Target, the TRAP-T-associated universal stress protein TeaD from Burkholderiales: MYKKILVPLDASQTAQAAAEHAIALARECHAALRFLNVLDFSALVGVVPSIVQVTHGDARLLLDDWVGRATQWGLDASSVIAETGPEQPNVADAVVGAATDWGADLIAIGSHGRSGVRHLVLGSVAEAVARASSVPVLIVHP

Starting nanobody (VHH): QVQLQESGGGLVQAGGSLRLSCAASGSDFTPSLMGWYRQAPGKQREFVAISGLLATDYAGSVKGRFTISRDNAKNTVYLQMNSLEPEDTAVYYCNVLVDGKDYWGQGTQVTVSA

This is the structural model for those sequences.
């Protein structure tokens, strides 16, 4: 069914649940996984080099951990860091762009990010991805 | 509304050590970026150290002498300052970045005597 599942994530509990579900689904489908972290500097004014370095470092360590987990299950797993910018000005655009660039046939994403309010409406990034995606979007609750 | 409370400053002789603390309150989130800046008299505020959730970085002038760490359960960031020099004398400010906004503590004075 699915062959290439893109998993956008951050350090949040909802992102963990989405990543765990995507691993289980990839095992069933024999699908490849790609974990994605989007660095959104568009909301920051005066970004200094140390902020960029630490943000990239955090992203690399998070993604490496999940690739390792998926590989321990025998899955074909990889990761990518994307940044918002002129061609992809928001997180949702960066997620959809990464899906297109890799040829994902499913996006698995948590219902809320780090700032989400529990048991409320769908988070803004997940909603925007679902609206913009040309492939199925699986929204995972923790 | 994030509020920051710094502590741990004081007067110390050169070669001594101090540990600064900064607790963040007023929100149900764990800040992704917490850091320390300092301002010496007559100078602009300068970067000292920053911690993400996992990674850290330091100004060149303090690398090897200062260590940043954090306790995410308490939303608290620490700065261990060793081998202090008179040039480290400054008001030290805690900083948290949330959704593109800087939040700053009131500052704590660190004075290093020769």
């Amino acid at each position: 069914m699915y062959k290439k599942i893109l998993v956008p994530l951050d350090a949040s509990q909802t992102a963990q649940a989405a990543a765990e579900h995507a691993i289980a689904l990839a095992r069933e489908c024999h699908a490849a996984l790609r974990f994605l972290n989007v660095l959104d500097f568009s909301a920051l004014v005066g970004v200094v080099p140390s902020i960029v370095q630490v943000t990239h470092g955090d992203a690399r360590l998070l993604l490496d951990d999940w690739v390792g987990r998926a590989t321990q299950w025998g899955l074909d797993a990889s990761s990518v860091i994307a940044e918002t910018g002129p061609e992809q000005p928001n997180v949702a655009d960066a997620v959809v762009g990464a899906a297109t660039d890799w040829g994902a046939d499913l996006i698995a994403i948590g219902s809320h990010g780090r700032s989400g309010v529990r048991h409320l409406v769908l988070g803004s990034v997940a909603e925007a991805v679902a609206r913009a995606s040309s492939v199925p979007v699986l929204i995972v609750h923790p | 509304q994030v509020q920051l409370q710094e502590s741990g400053g004081g007067l110390v002789q050169a070669g001594g050590s101090l540990r600064l603390s900064c607790a963040a309150s007023g929100s149900d989130f764990t800040p992704s970026l917490m850091g320390w800046y300092r301002q010496a008299p007559g100078k602009q505020r300068e970067f000292v150290a920053i911690s993400g959730l996992l990674a850290t970085d330091y100004a060149g002038s303090v690398k090897g002498r200062f260590t940043i760490s954090r306790d995410n359960a308490k939303n608290t960031v620490y700065l261990q300052m060793n081998s202090l020099e008179p040039e480290d004398t400054a008001v030290y400010y805690c900083n948290v970045l949330v959704d593109g906004k800087d939040y700053w503590g009131q500052g704590t004075q660190v004075t290093v005597s020769a």

The site lay along a helical stretch of the target from Ser50 to Leu62 and the neighboring segment from Asp40 to Val48, with loop residues Ala11, Arg114 and Ser115 also contributing. Numbering is sequential along each chain and follows no antibody scheme. All structures came from modelling, and all effects on binding were predicted from those models rather than measured.

## Candidate 1

The first candidate had tyrosine in place of Phe29 in the binder's CDR1, and arginine in place of Gly52 and aspartate in place of Leu53 in CDR2. The starting design could not be placed reliably on the target, so the old residues had no known partners.

Predicted affinity went down. The variant's placement was just as uncertain, leaving no contacts to explain the drop.

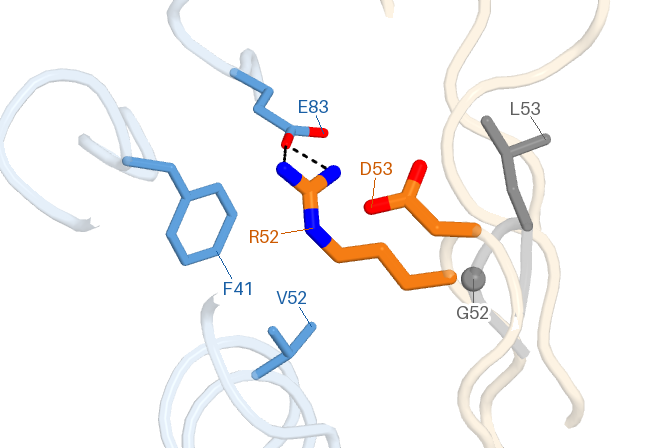
Arginine in place of Gly52 and aspartate in place of Leu53 near target Phe41, Val52 and Glu83, with the old binder laid onto the new pose (old side chains gray, new ones orange, target residues blue). Dashes in these pictures mark polar contacts in a single prediction; the text follows the consensus of the predictions, so the two can differ.

## Candidate 2

Again from the starting design, CDR2 received isoleucine in place of Leu53, serine in place of Leu54 and isoleucine in place of Thr56. None of the old residues had a dependable contact.

The combination was predicted to be unfavorable for binding. It rearranged the loop's hydrophobic side chains without yielding a convincing complex, so the cause stayed unclear.

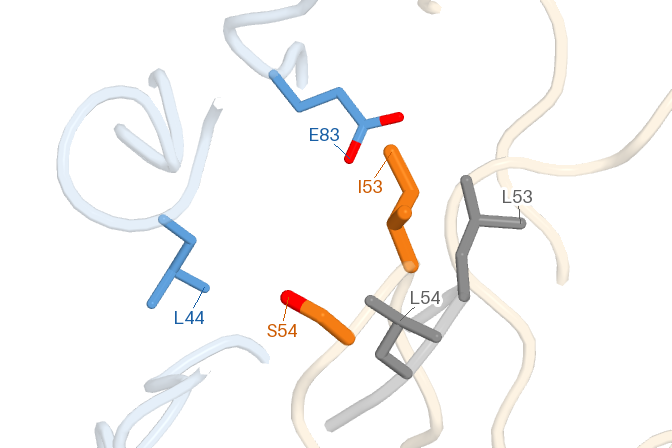
Serine in place of Leu54 and isoleucine in place of Leu53 near target Leu44 and Glu83, with the old binder laid onto the new pose.

## Candidate 3

This candidate had only histidine in place of Ile50, a CDR2 residue with no established partner in the starting design.

The substitution impaired predicted binding. The model again settled on no position, although the result might reflect a preference for an aliphatic side chain over a polar ring here.

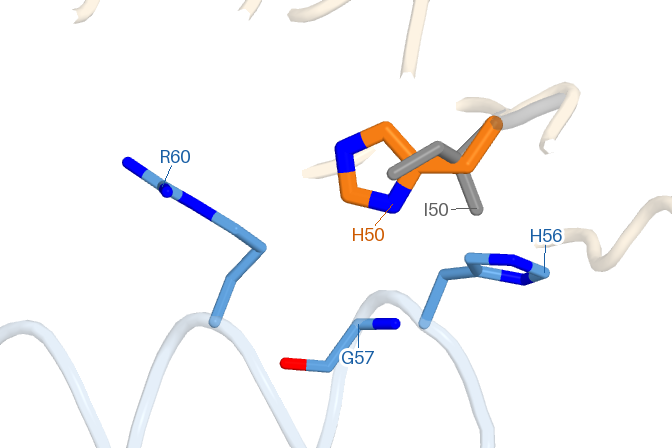
Histidine in place of Ile50 near target His56, Gly57 and Arg60, with the old binder laid onto the new pose.

## Candidate 4

In CDR3, the starting design was given leucine in place of Asp99, whose contacts were likewise unknown.

Leucine here seemed unfavorable to modelled binding. Trading a charge for a hydrophobic side chain produced no trustworthy interface from which to infer a reason.

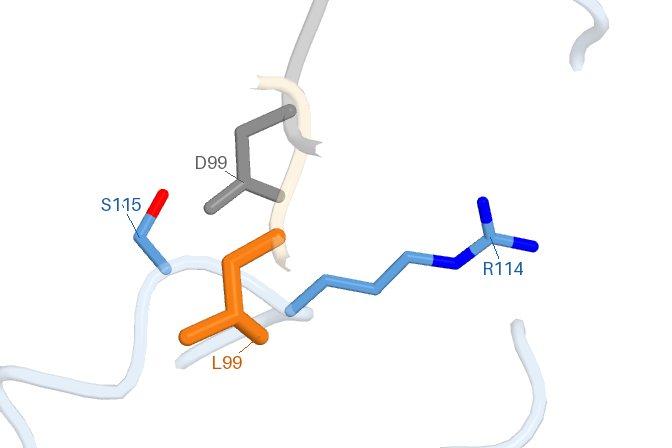
Leucine in place of Asp99 near target Arg114 and Ser115, with the old binder laid onto the new pose.

## Candidate 5

This candidate combined proline in place of Thr30 in CDR1 with glutamate in place of Thr56 in CDR2. Neither threonine had a defined partner.

The binder outperformed the starting design in the predictions and became the best design so far, carrying both substitutions forward. It also took up a well-defined position on the target. The backbone of Pro30 hydrogen-bonded to target Arg114, while Glu56 only grazed target Val54. Proline restricts backbone motion and may have steadied CDR1, but neither substitution was tested alone.

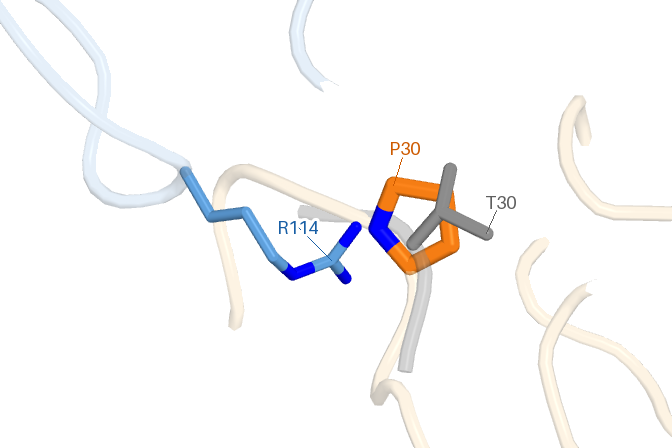
Proline in place of Thr30, shown with target Arg114.

## Candidate 6

The best design so far received leucine in place of Ala55 and leucine in place of Asp57 in CDR2, plus valine in place of Asp102 in CDR3. Ala55 had rested against target Val54 and Gly57, with its backbone hydrogen-bonded to target Asp58. Asp57 had touched and hydrogen-bonded to target Ser50, and Asp102 had no lasting contact.

Predicted affinity went up, and all three substitutions were kept. Leu55 preserved the alanine's contacts and also reached target Leu61, while Leu57 lay against target Gln53 and Val54. Val102 packed against target Gly46 and Ile51 and formed a main-chain hydrogen bond with target Val45, as did the binder's Gly100. Framework Tyr37 now contacted target Val48 and hydrogen-bonded to target Ser50.

Together, the substitutions probably suited this largely nonpolar surface by covering more of it and removing charges that are costly to bury.

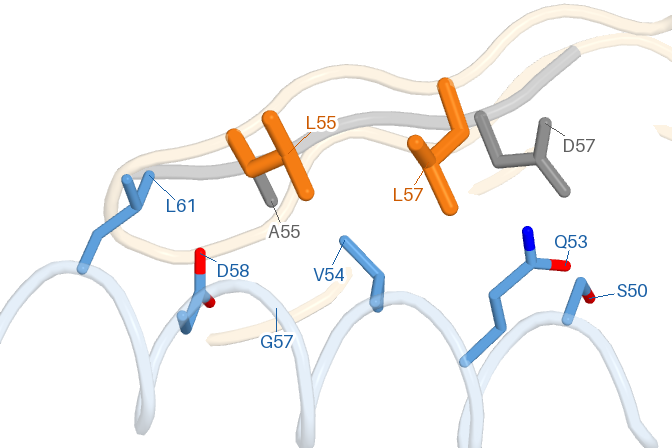
Leucine in place of Ala55 and of Asp57, with target Ser50, Gln53, Val54, Gly57, Asp58 and Leu61.

## Candidate 7

Here CDR2 had histidine in place of Leu55, and CDR3 had phenylalanine in place of Leu97 and leucine in place of Asp99. Leu55 had covered target Val54, Gly57 and Leu61 and bonded through its backbone to target Asp58. Leu97 had just brushed target Ile51, and Asp99 had no persistent partner.

The set was predicted to be strongly unfavorable for binding and was dropped. The complex lost its defined arrangement. Histidine may have matched the nonpolar patch poorly, or phenylalanine may have crowded CDR3, but the effects could not be separated.

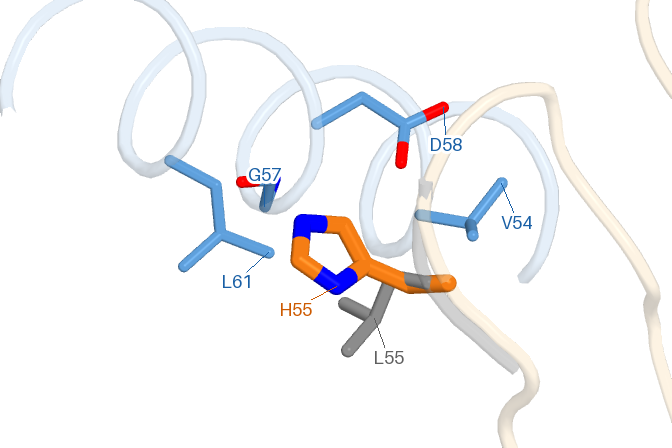
Histidine in place of Leu55 near target Val54, Gly57, Asp58 and Leu61, with the variant laid onto the earlier design's pose.

## Candidate 8

The sole substitution was proline in place of Leu97, the CDR3 residue that lightly touched target Ile51.

It sharply impaired predicted binding and was not kept. The binder could no longer be placed with confidence. So marginal a contact hardly explained the loss, which suggested that proline disturbed the shape of CDR3 in this particular sequence.

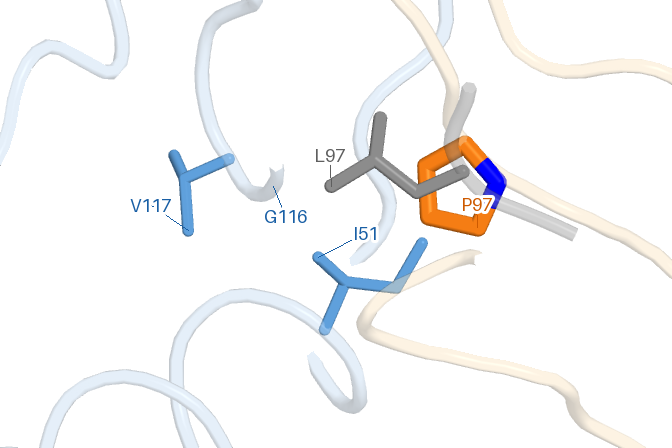
Proline in place of Leu97 near target Ile51, Gly116 and Val117, with the variant laid onto the earlier design's pose.

## Candidate 9

In CDR1, this candidate had valine in place of Leu33, which had packed against target Ile51 and Val54.

Placed in the best design so far, valine appeared favorable to predicted binding and was carried forward. Val33 kept target Val54 but no longer reached Ile51. The binder's Phe29 gained contact with target Ser115. CDR3 shifted too, as Gly100 moved its main-chain hydrogen bond from target Val45 to Leu44 and Val102 packed against that same leucine. Val102 lost its bond to target Val45, and Lys101 lost its contact there.

The shorter side chain may have let the surrounding loops settle more comfortably, since its own contacts did not explain the gain.

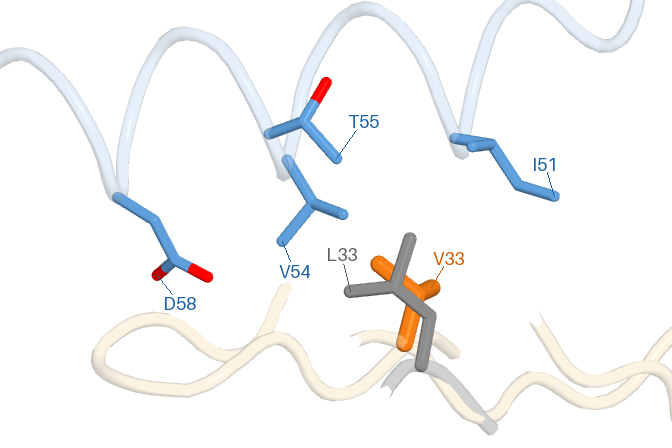
Valine in place of Leu33, with target Ile51, Val54, Thr55 and Asp58.

## Candidate 10

This candidate had methionine in place of Phe29, phenylalanine in place of Ile50 and phenylalanine in place of Leu57. Phe29 had touched target Ser115. Ile50 had sat against target Ser50, Ile51 and Val54, and Leu57 against target Gln53 and Val54.

The binder fell far short of the best design so far in predicted binding, and no reliable complex emerged. The aromatic rings may have been too bulky for positions so close to the target helix, though no single substitution could be blamed.

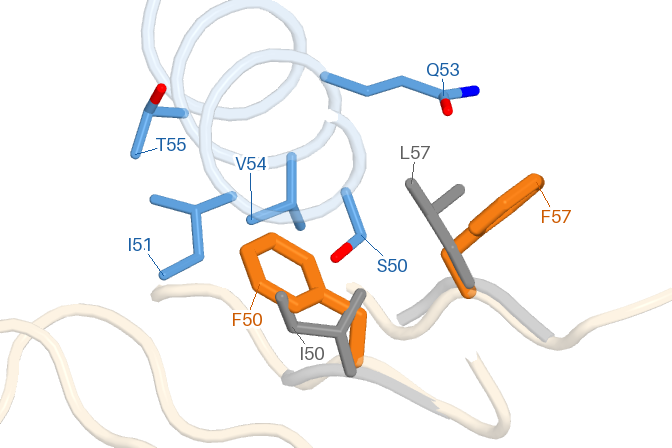
Phenylalanine in place of Leu57 and of Ile50 near target Ser50, Ile51, Gln53, Val54 and Thr55, with the variant laid onto the earlier design's pose.

## Candidate 11

Aspartate in place of Leu57 restored the starting residue at a CDR2 position that packed against target Gln53 and Val54.

Predicted affinity fell steeply, and leucine stayed. The variant had no dependable placement, even though aspartate had been compatible with one in candidate 5. The interface as it now stood probably relied on nonpolar cover over target Val54, which a short, charged side chain could not give.

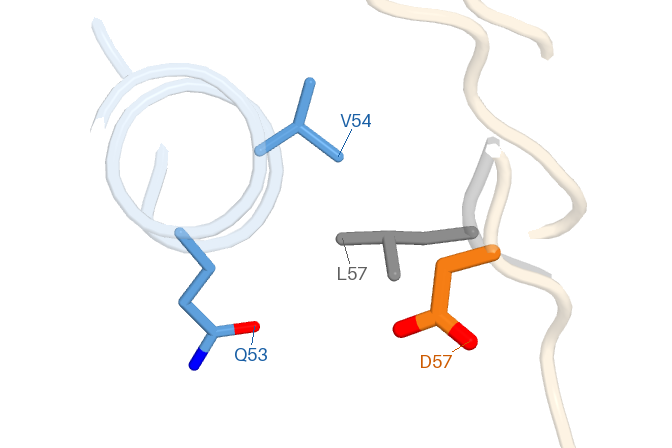
Aspartate in place of Leu57, with target Gln53 and Val54.

## Candidate 12

The next substitution was leucine in place of Phe29, the CDR1 residue resting on target Ser115.

It was essentially neutral for predicted binding, and phenylalanine was retained. Leu29 made the same contact with target Ser115, so an aromatic ring was apparently unnecessary there.

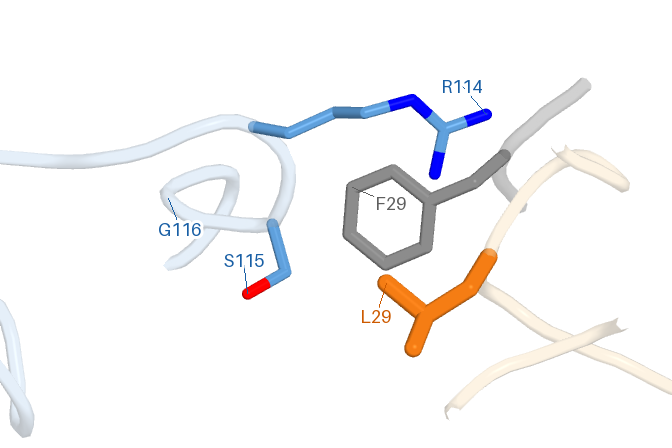
Leucine in place of Phe29, with target Arg114, Ser115 and Gly116.

## Candidate 13

Leucine in place of Phe29 was then paired with glutamate in place of Leu57. The old residues had contacted target Ser115 and target Gln53 and Val54, respectively.

The pair greatly weakened predicted binding and was discarded. Leu29 still met target Ser115, but Glu57 only skimmed target Gln53 and left Val54. Although the binder's Val33 picked up target Ile51, its Leu54 lost target Leu62 and its Gly100 lost the bond to target Leu44.

Because Leu29 alone had been neutral, glutamate was the likely cause. Like aspartate, it put a charge where nonpolar packing seemed to matter.

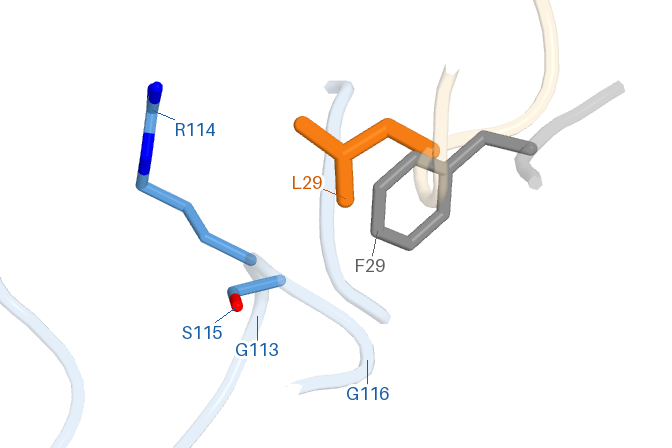
Leucine in place of Phe29, with target Gly113, Arg114, Ser115 and Gly116.

## Candidate 14

This candidate had isoleucine in place of Phe29, whose partner was target Ser115.

The substitution seemed inconsequential for predicted binding, and the best design so far stood. Ile29 held no steady contact, and the binder's Tyr37 slipped away from target Val48. Both contacts therefore looked peripheral.

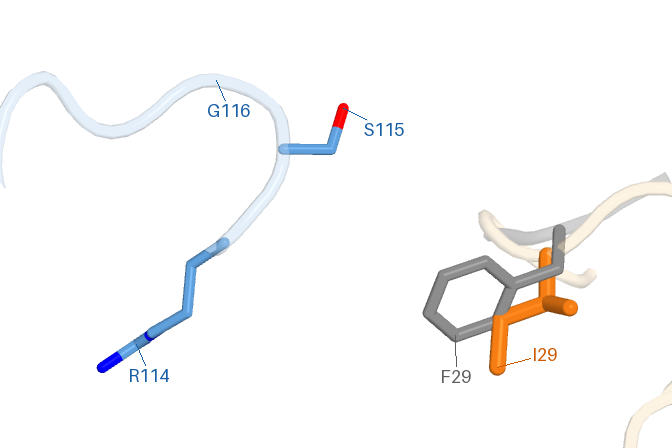
Isoleucine in place of Phe29, with target Arg114, Ser115 and Gly116.

## Candidate 15

CDR2 received tyrosine in place of Leu54, while CDR3 received proline in place of Leu97 and tyrosine in place of Gly100. Leu54 had packed against target Asp58, Leu61 and Leu62, with a backbone hydrogen bond to Asp58. Leu97 had grazed target Ile51 and Thr55, and Gly100 had made a main-chain bond with target Leu44.

The binder outperformed the best design so far in the predictions, and all three substitutions were kept. Tyr54 retained the interactions with target Asp58 and Leu61 but gave up Leu62. Pro97 packed against target Leu44 and Ile51. Tyr100 lay against target Asp40 and Ala43 and formed a main-chain bond with target Val45. The binder's Val102 regained its own bond to that valine and its contact with target Gly46.

Proline at position 97 had been very damaging in candidate 8, so its effect apparently depended on context. With Val33 and the tyrosines present, it may have supported a CDR3 shape that fitted the target loop. The gain could be credited only to the set.

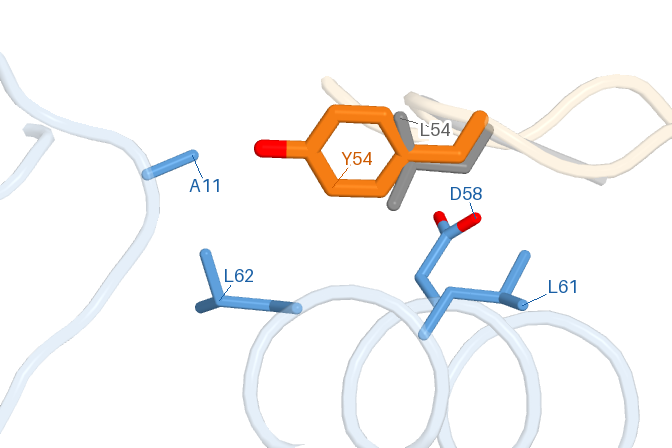
Tyrosine in place of Leu54, with target Ala11, Asp58, Leu61 and Leu62.

## The resulting design

Candidate 15 was the best design overall, with a confidently modelled interface and far better predicted binding than the start. It carried Pro30, Val33, Tyr54, Leu55, Glu56, Leu57, Pro97, Tyr100 and Val102.

Final sequence: QVQLQESGGGLVQAGGSLRLSCAASGSDFPPSVMGWYRQAPGKQREFVAISGLYLELYAGSVKGRFTISRDNAKNTVYLQMNSLEPEDTAVYYCNVPVDYKVYWGQGTQVTVSA

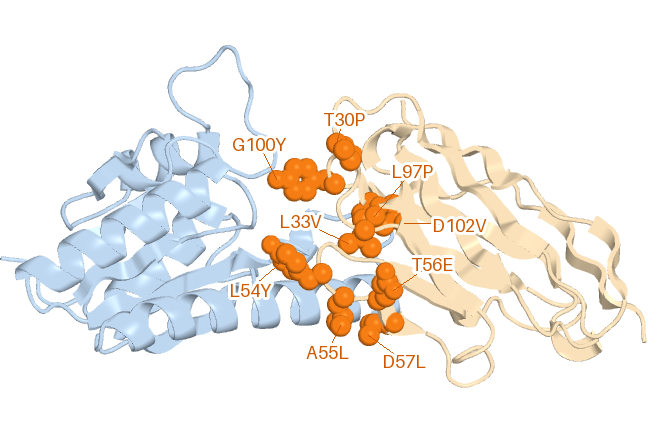
The whole final complex, with the target pale blue, the binder pale orange and side chains that differ from the start as orange spheres.

## What the predictions favored

The predictions favored aliphatic side chains along the target helix. The binder's Val33, Ile50, Leu55 and Leu57 converged on target Val54, with valine preferred over leucine at position 33. The backbone of binder residues 53 to 55 hydrogen-bonded to target Asp58, while Tyr54 and Leu55 covered target Leu61. Framework Tyr37 and Phe47 met target Ser50, the tyrosine supplying a hydrogen bond.

In CDR3, the models favored nonpolar packing on target Leu44 and Ile51 by Pro97 and Val102, along with main-chain bonds from Tyr100 and Val102 to target Val45. Binder position 29 accepted phenylalanine, leucine or isoleucine about equally.

The clearest things to avoid were an acidic residue at binder position 57 and proline at 97 without the accompanying substitutions. Histidine at 50 also scored poorly, while histidine at 55 and phenylalanine at 50, 57 or 97 were suspect only as parts of combinations with weak predicted binding.